# Editing a minibinder against a bacterial hydrolase

The target is a bacterial L-2-amino-thiazoline-4-carboxylic acid hydrolase, possibly just one domain of it.

Target sequence: MEYLEGGRFGRITKHLRKQGYENEMEDILHDSKNFPKLKKPEQTKYVETVMGRMEKSIGKDNAERVLFECGVQCCGKSWSSFVKRIWNQSKSMNDFFIKLNEEEERYNTQFTYDPDRNSIAIERSKCVCGLINKGKPFKTHKSYCKCSIGHMSVFFNTVFNVKEVHIKQSIYSGSDTCKWHIQLK

Starting design, a 63-residue minibinder: SEEELKERARKIVAALMKLNEDATDFEVFSLAGDYLDDMDDPYQIGAVVKNSIEEYKRVVAAQ

Folding the sequences together gives this model.
């Protein structure tokens, strides 16, 4: 059975295989080679379908672990080197978040550091994930955006010591904006 | 080398932008990094990929 291996979707295929779910992949991904041929709203709906198949086949906790690693890959060396560069150019914690906000304004993103709690609040007003952002918000199986936990974990662990990452809400789970909370050690 | 990184980034970004006409810069930035994971100097990858995206967009806009 051949599955879609490339692009943004191919991260799901890769990490299902790496985490040992090769036997479940046929049930989850049997029609994935058709994904690139779908119109963009149908691509979003297909991702929702795949999330449902994953939760059914391997369980919600395991599906979230697969998504976490998809998010780790999504951050990758592009975003890690970006944030490291901003950090190396910064004179203080305050200066870092000023520079980071200047760079990320193009993605409708605002970072707020709370020095009393040693935490970061992140709000983004438009979804940037091209796998899903051309269709309607998910009605069922709303866990896909938890991949951002992996992304934010790698991003901030590059320059800080992250204790915990929470996704508070996301546009494609039905909220007005995407919100994360990053607790530093 | 830095020249090798720039040349690879330019080719990878061009291919990704052509194959994904409506891909966002966020996505291209992320995906290009996947193909550059083997480079020796990780601090430059983000800057080089960002510059390659901007260069591609300038070239296309000039057509």
């Amino acid at each position: 059975m051949e599955y879609l291996e490339g692009g943004r979707f191919g991260r799901i295929t890769k990490h299902l295989r790496k985490q040992g779910y090769e036997n479940e992949m046929e049930d989850i991904l049997h029609d994935s080679k058709n994904f690139p041929k779908l119109k963009k709203p149908e691509q979003t709906k297909y991702v929702e379908t795949v999330m449902g198949r994953m939760e059914k086949s391997i369980g919600k906790d395991n599906a979230e672990r697969v998504l976490f690693e998809c998010g780790v890959q999504c951050c990758g060396k592009s975003w890690s080197s970006f944030v490291k560069r901003i950090w190396n150019q910064s004179k203080s914690m305050n200066d870092f978040f000023i520079k980071l906000n200047e760079e990320e304004e193009r993605y409708n993103t605002q970072f707020t550091y709370d020095p009393d709690r040693n935490s970061i609040a992140i709000e983004r007003s438009k979804c940037v994930c091209g796998l899903i952002n051309k269709g309607k918000p998910f009605k069922t199986h709303k866990s896909y955006c938890k991949c951002s936990i992996g992304h934010m974990s790698v991003f901030f662990n590059t320059v800080f010591n992250v204790k915990e990452v929470h996704i508070k809400q996301s546009i494609y789970s039905g909220s007005d904006t995407c919100k994360w909370h990053i607790q530093l050690k | 080398s830095e020249e090798e990184l720039k040349e690879r980034a330019r080719k990878i970004v061009a291919a990704l932008m052509k194959l994904n006409e409506d891909a966002t810069d966020f996505e291209v930035f992320s995906l290009a990094g996947d193909y550059l994971d083997d480079m020796d100097d990780p601090y430059q990858i983000g800057a080089v990929v960002k510059n390659s995206i901007e260069e591609y967009k300038r070239v296309v806009a000039a057509q």

Every structure and binding change here is a computer prediction, untested in the lab.

The binder rests mainly on its second helix. Its Phe26 and Phe29 meet an aromatic patch around target Trp79, while its Glu27 and Asp34 form salt bridges with target Arg8 and Arg11. The third helix adds contacts around target Lys77 and Ser81. This design is the current lead at the outset, and each mutant builds on the best so far.

1. D25A+F26Q+L31S. Binder Asp25 grazes target Tyr107, Phe26 nestles among target Trp79, Tyr107, Val128 and His151, and Leu31 covers target Gly7 and Arg8. For predicted binding, the combination is detrimental. No reliable pose emerges, possibly because two hydrophobic contact residues turn polar at once.

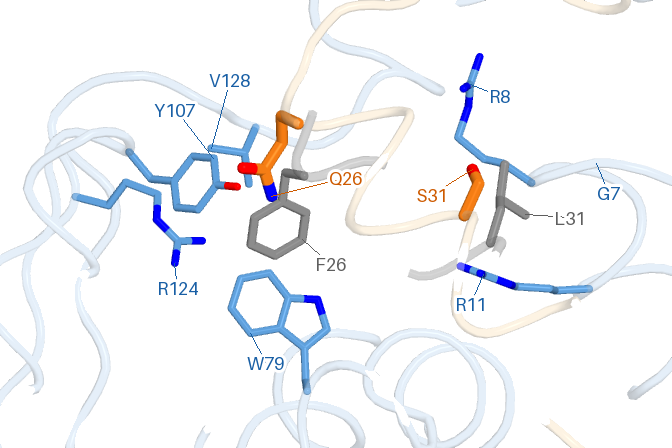
F26Q+L31S overlaid on the earlier pose near target Arg8, Trp79 and Tyr107, with old side chains gray, new ones orange and target residues blue. Here and below, any dashes link polar atoms that lie close in one sampled model; the discussion ignores those that don't recur across predictions.

2. P42I. Binder Pro42, in helix 3, makes a backbone hydrogen bond to target Ser81. Following this edit, the binder is predicted to bind much more weakly. Its placement becomes uncertain; a branched hydrophobic residue may suit the start of this helix poorly.

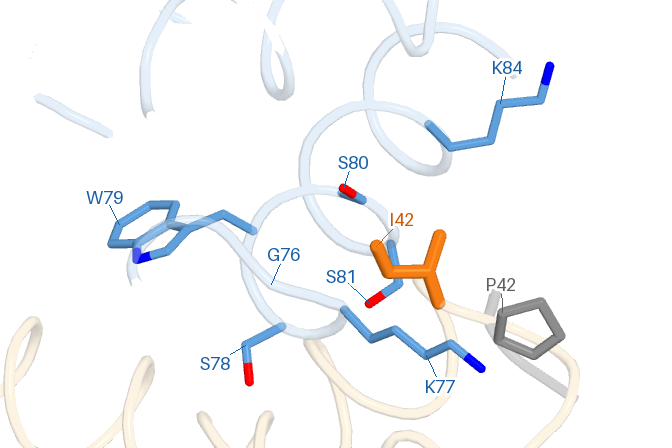
P42I overlaid on the earlier pose, near target Ser81 and Lys84.

3. D22H+L31R. The binder's loop residue Asp22 pairs with target Lys40 and touches Lys134, while its Leu31 lies against target Gly7 and Arg8. With these edits, the modelled binder may well bind less avidly. It finds no dependable pose, perhaps because it grows more positive beside an already positive surface.

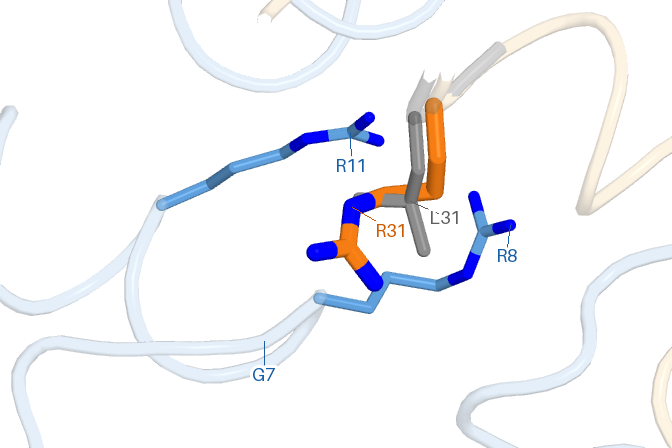
L31R beside target Gly7, Arg8 and Arg11.

4. E27D+F29M. On helix 2, binder Glu27 engages target Arg8 and the Gly130 backbone, and binder Phe29 rests on target Ser78, Trp79 and Phe82. For predicted binding, the pair is highly beneficial, and this mutant becomes the current lead. Both new residues keep those partners, and Asp27 adds a backbone hydrogen bond to target Arg8. Elsewhere, binder Asp25 gains a salt bridge to target Arg106 as binder Asp22 loses its own. A shorter acid and a flexible methionine may let the helix settle better, though their contributions cannot be separated.

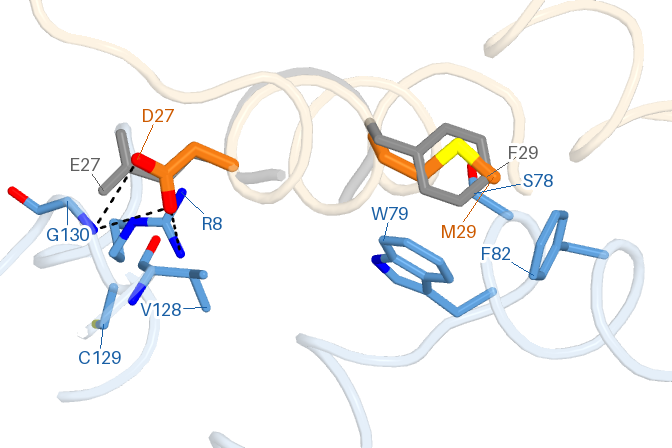
E27D+F29M with target Arg8, Trp79, Phe82 and Gly130.

5. D25E+A32F. Binder Asp25 pairs with target Arg106 and leans on Tyr107; binder Ala32 just reaches target Ser78. Following these edits, computed binding is far weaker, with no trustworthy pose. The longer acid might misalign the salt bridge, or the phenyl ring might lack room.

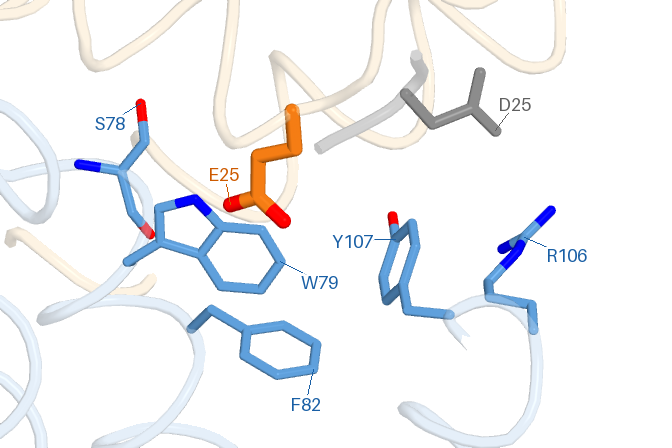
D25E overlaid on the earlier pose, near target Arg106 and Tyr107.

6. A32V+P42D+A47L. The old residues respectively brush target Ser78, hydrogen-bond to Ser81 and touch Arg85. With this trio, the binder may well bind far less avidly, the prediction suggests. It cannot be placed reliably, so crowding from the two enlarged alanine positions is only a guess.

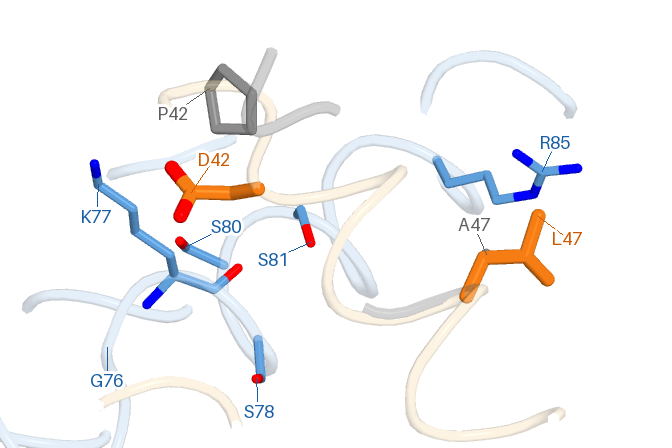
P42D+A47L overlaid on the earlier pose, near target Ser81 and Arg85.

7. S30D+M39V+P42D. Binder Ser30 hydrogen-bonds to target Arg11 and the Cys74 backbone, the binder's loop residue Met39 skims target Lys77, and its Pro42 bonds to target Ser81. For modelled binding, the set is strongly detrimental. No clear pose remains to show which edit is responsible.

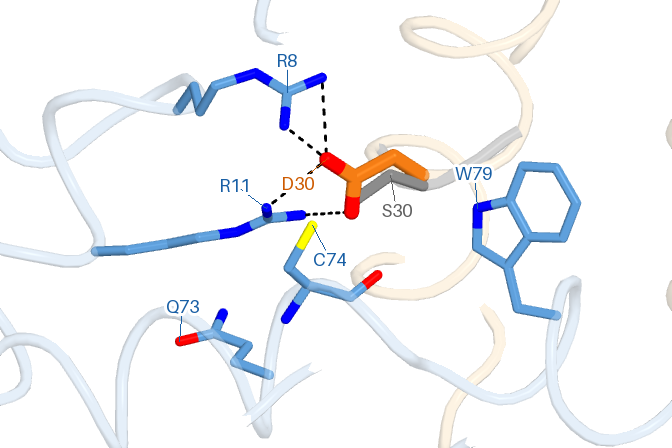
S30D among target Arg8, Arg11, Cys74 and Trp79.

8. S30D+P42D+I53K. Binder Ser30 and Pro42 start with those same contacts, and Ile53, on helix 3, has no lasting target partner. Following these edits, the binder is predicted to bind much more strongly and becomes the current lead. The pose shifts. Binder Asp30 forms a salt bridge with target Arg8 and a hydrogen bond with Trp79, binder Asp42 pairs with target Lys84, and binder Leu19 reaches target Gly6 and Gly7. The acids plausibly complement this basic surface, yet both were also in mutant 7. Keeping Met39, adding Lys53, or both must matter, although Lys53's position near like-charged target Arg106 offers no explanation.

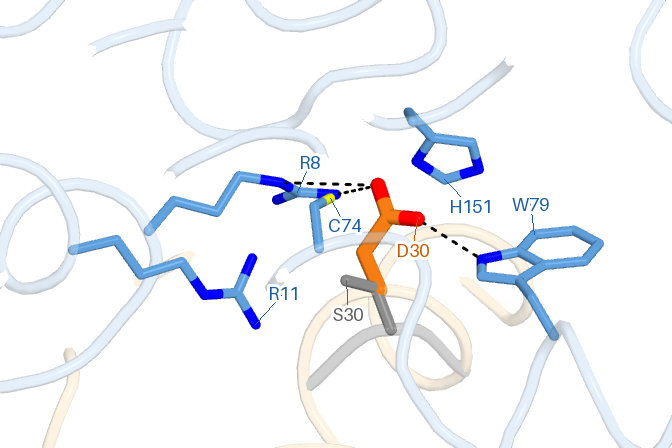
S30D among target Arg8, Arg11, Trp79 and His151.

9. D22I+D27S+M29Q. Binder Asp22 now only grazes the target, Asp27 holds target Arg8 and Gly130, and Met29 lies on target Ser78, Trp79 and Phe82. With these edits, the binder is expected to bind far less avidly. The pose is unresolved; removing a salt-bridging acid and making a hydrophobic contact polar could both contribute.

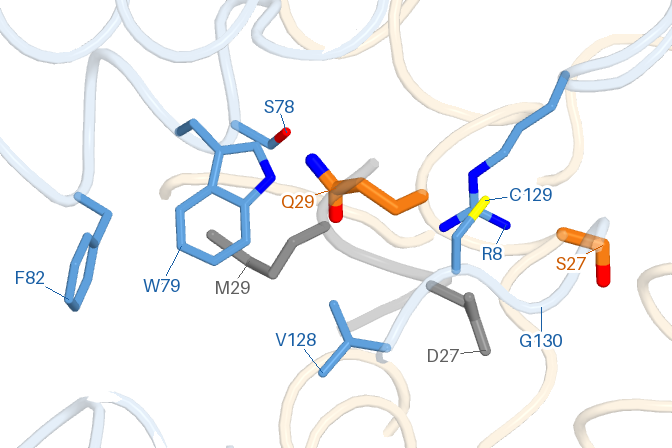
D27S+M29Q overlaid on the earlier pose, near target Arg8, Trp79 and Phe82.

10. V48A. Binder Val48, in helix 3, makes no consistent contact with the target. For predicted binding, trimming it is severely detrimental, leaving no convincing pose. Interface contacts do not explain this; the valine may support the binder's own fold.

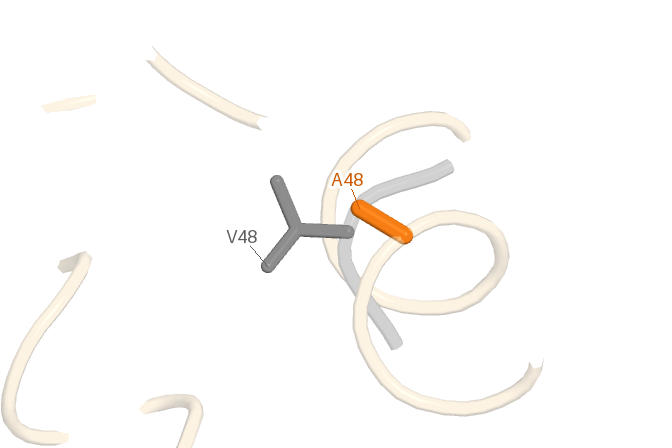
V48A overlaid on the earlier pose, with no target residue close enough to draw.

11. V28I. Binder Val28, in helix 2, also lacks a steady target partner. Following this edit, the binder is computed to bind more strongly and becomes the current lead. Ile28 finds no partner either, but binder Leu31 regains a contact with target Arg8 that was lost in mutant 8. The extra carbon may adjust how the helix packs.

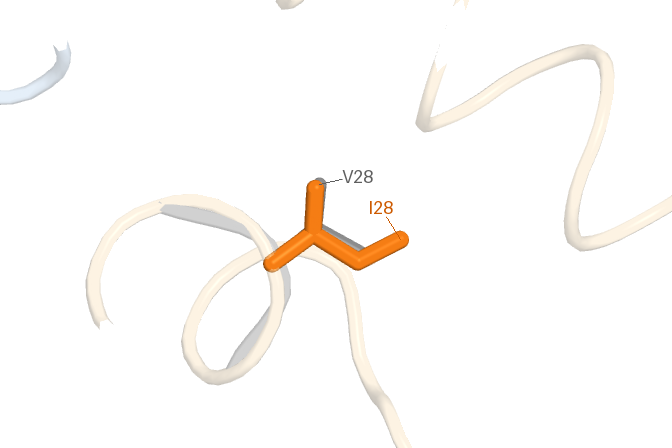
V28I, with no target residue close enough to draw.

12. D30V. Binder Asp30 engages target Arg8, Arg11, Cys74 and Trp79. With valine there, the modelled binder may well bind much less avidly. It adopts a different pose, in which Val30 merely brushes target Asn133 and Lys134. Valine's side chain offers neither charge nor hydrogen bonds, suggesting that the acid anchors the lead's pose.

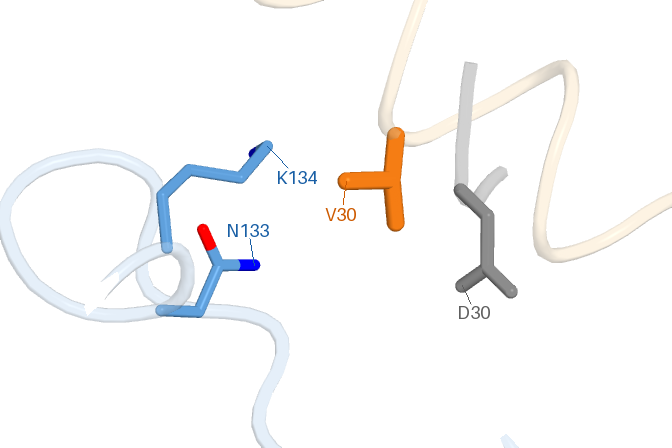
D30V near target Asn133 and Lys134, with the old binder overlaid on the new pose.

13. L19S+N20Y+G33S. Binder Leu19, on helix 1, covers target Gly6 and Gly7, Asn20 hydrogen-bonds to target Pro36 and Lys40, and Gly33 skims target Gly76 through Ser78. For computed binding, these edits are very detrimental. Ser19 makes a backbone hydrogen bond to target Lys40, Tyr20 meets target Gly130, and Ser33 makes only glancing contacts. Losing the leucine's packing and the asparagine's bonds may outweigh these gains.

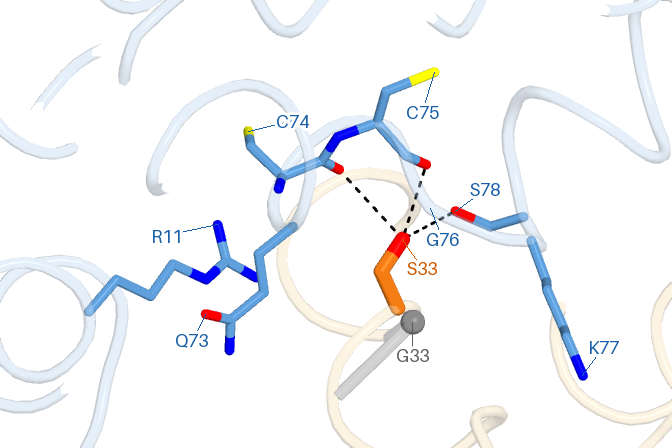
G33S beside target Arg11 and Gln73 through Ser78.

14. L19I+L31A. Together, these binder leucines cover target Gly6, Gly7 and Arg8. Following the edits, predicted binding is weaker. Ile19 keeps only target Gly7, Ala31 scarcely reaches target Arg8 and Arg11, and binder Asp30 loses its packing against Arg8. Leucine's reach probably helps it cover a stretch that offers mostly backbone.

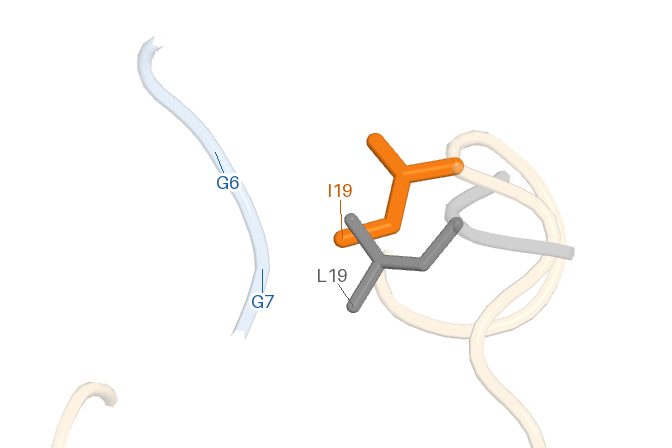
L19I beside target Gly6 and Gly7.

15. E21K+F26V. Binder Glu21, in a loop, hydrogen-bonds to the target's Arg8 backbone, and binder Phe26 sits among target Trp79, Tyr107, Arg124 and Val128. With this pair, the binder is expected to bind far less avidly. Lys21 has no stable partner, and Val26 retains only target Tyr107 and Val128. An underfilled aromatic patch and a reversed charge near arginine are both plausible causes.

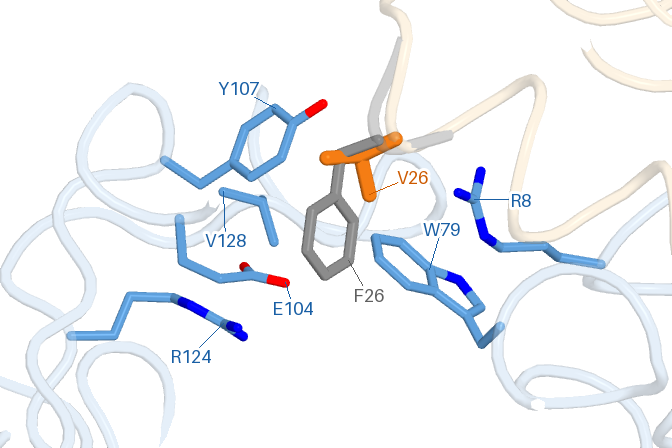
F26V with target Trp79, Tyr107, Arg124 and Val128.

The best design is mutant 11, carrying E27D+V28I+F29M+S30D+P42D+I53K. It has a confidently modelled interface and is predicted to bind far better than the start.

Final sequence: SEEELKERARKIVAALMKLNEDATDFDIMDLAGDYLDDMDDDYQIGAVVKNSKEEYKRVVAAQ

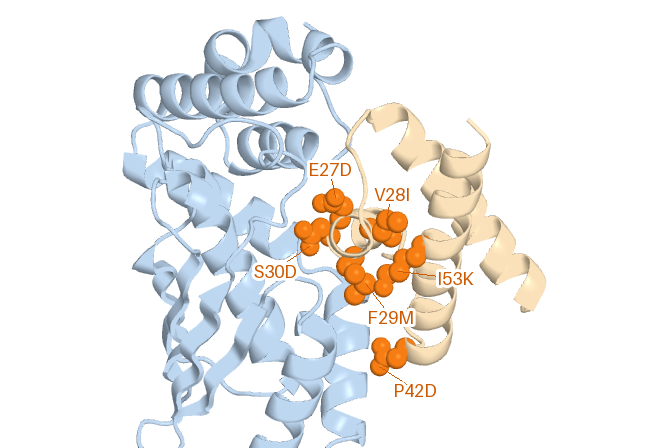
The final complex, with the target pale blue, the binder pale orange and side chains that differ from the start as orange spheres.

The predictions favor a binder that surrounds a hydrophobic center with acids. Aspartates at binder positions 27 and 30 hold target Arg8, while those at 25, 34, 40 and 42 meet target Arg106, Arg11, Lys77 and Lys84, respectively. Of these, only Asp30 is tested alone. The center favors a large aromatic at binder position 26 and a flexible hydrophobic residue at 29, with leucines at 19 and 31 covering the target's glycine-rich loop. Behind the interface, the binder does better with isoleucine than valine at 28, and with valine than alanine at 48.

The clearest things to avoid are branched hydrophobic residues at binder positions 30 and 42. The combined edits also argue against shrinking the hydrophobic contacts, making them polar, or placing positive charge near target Arg8.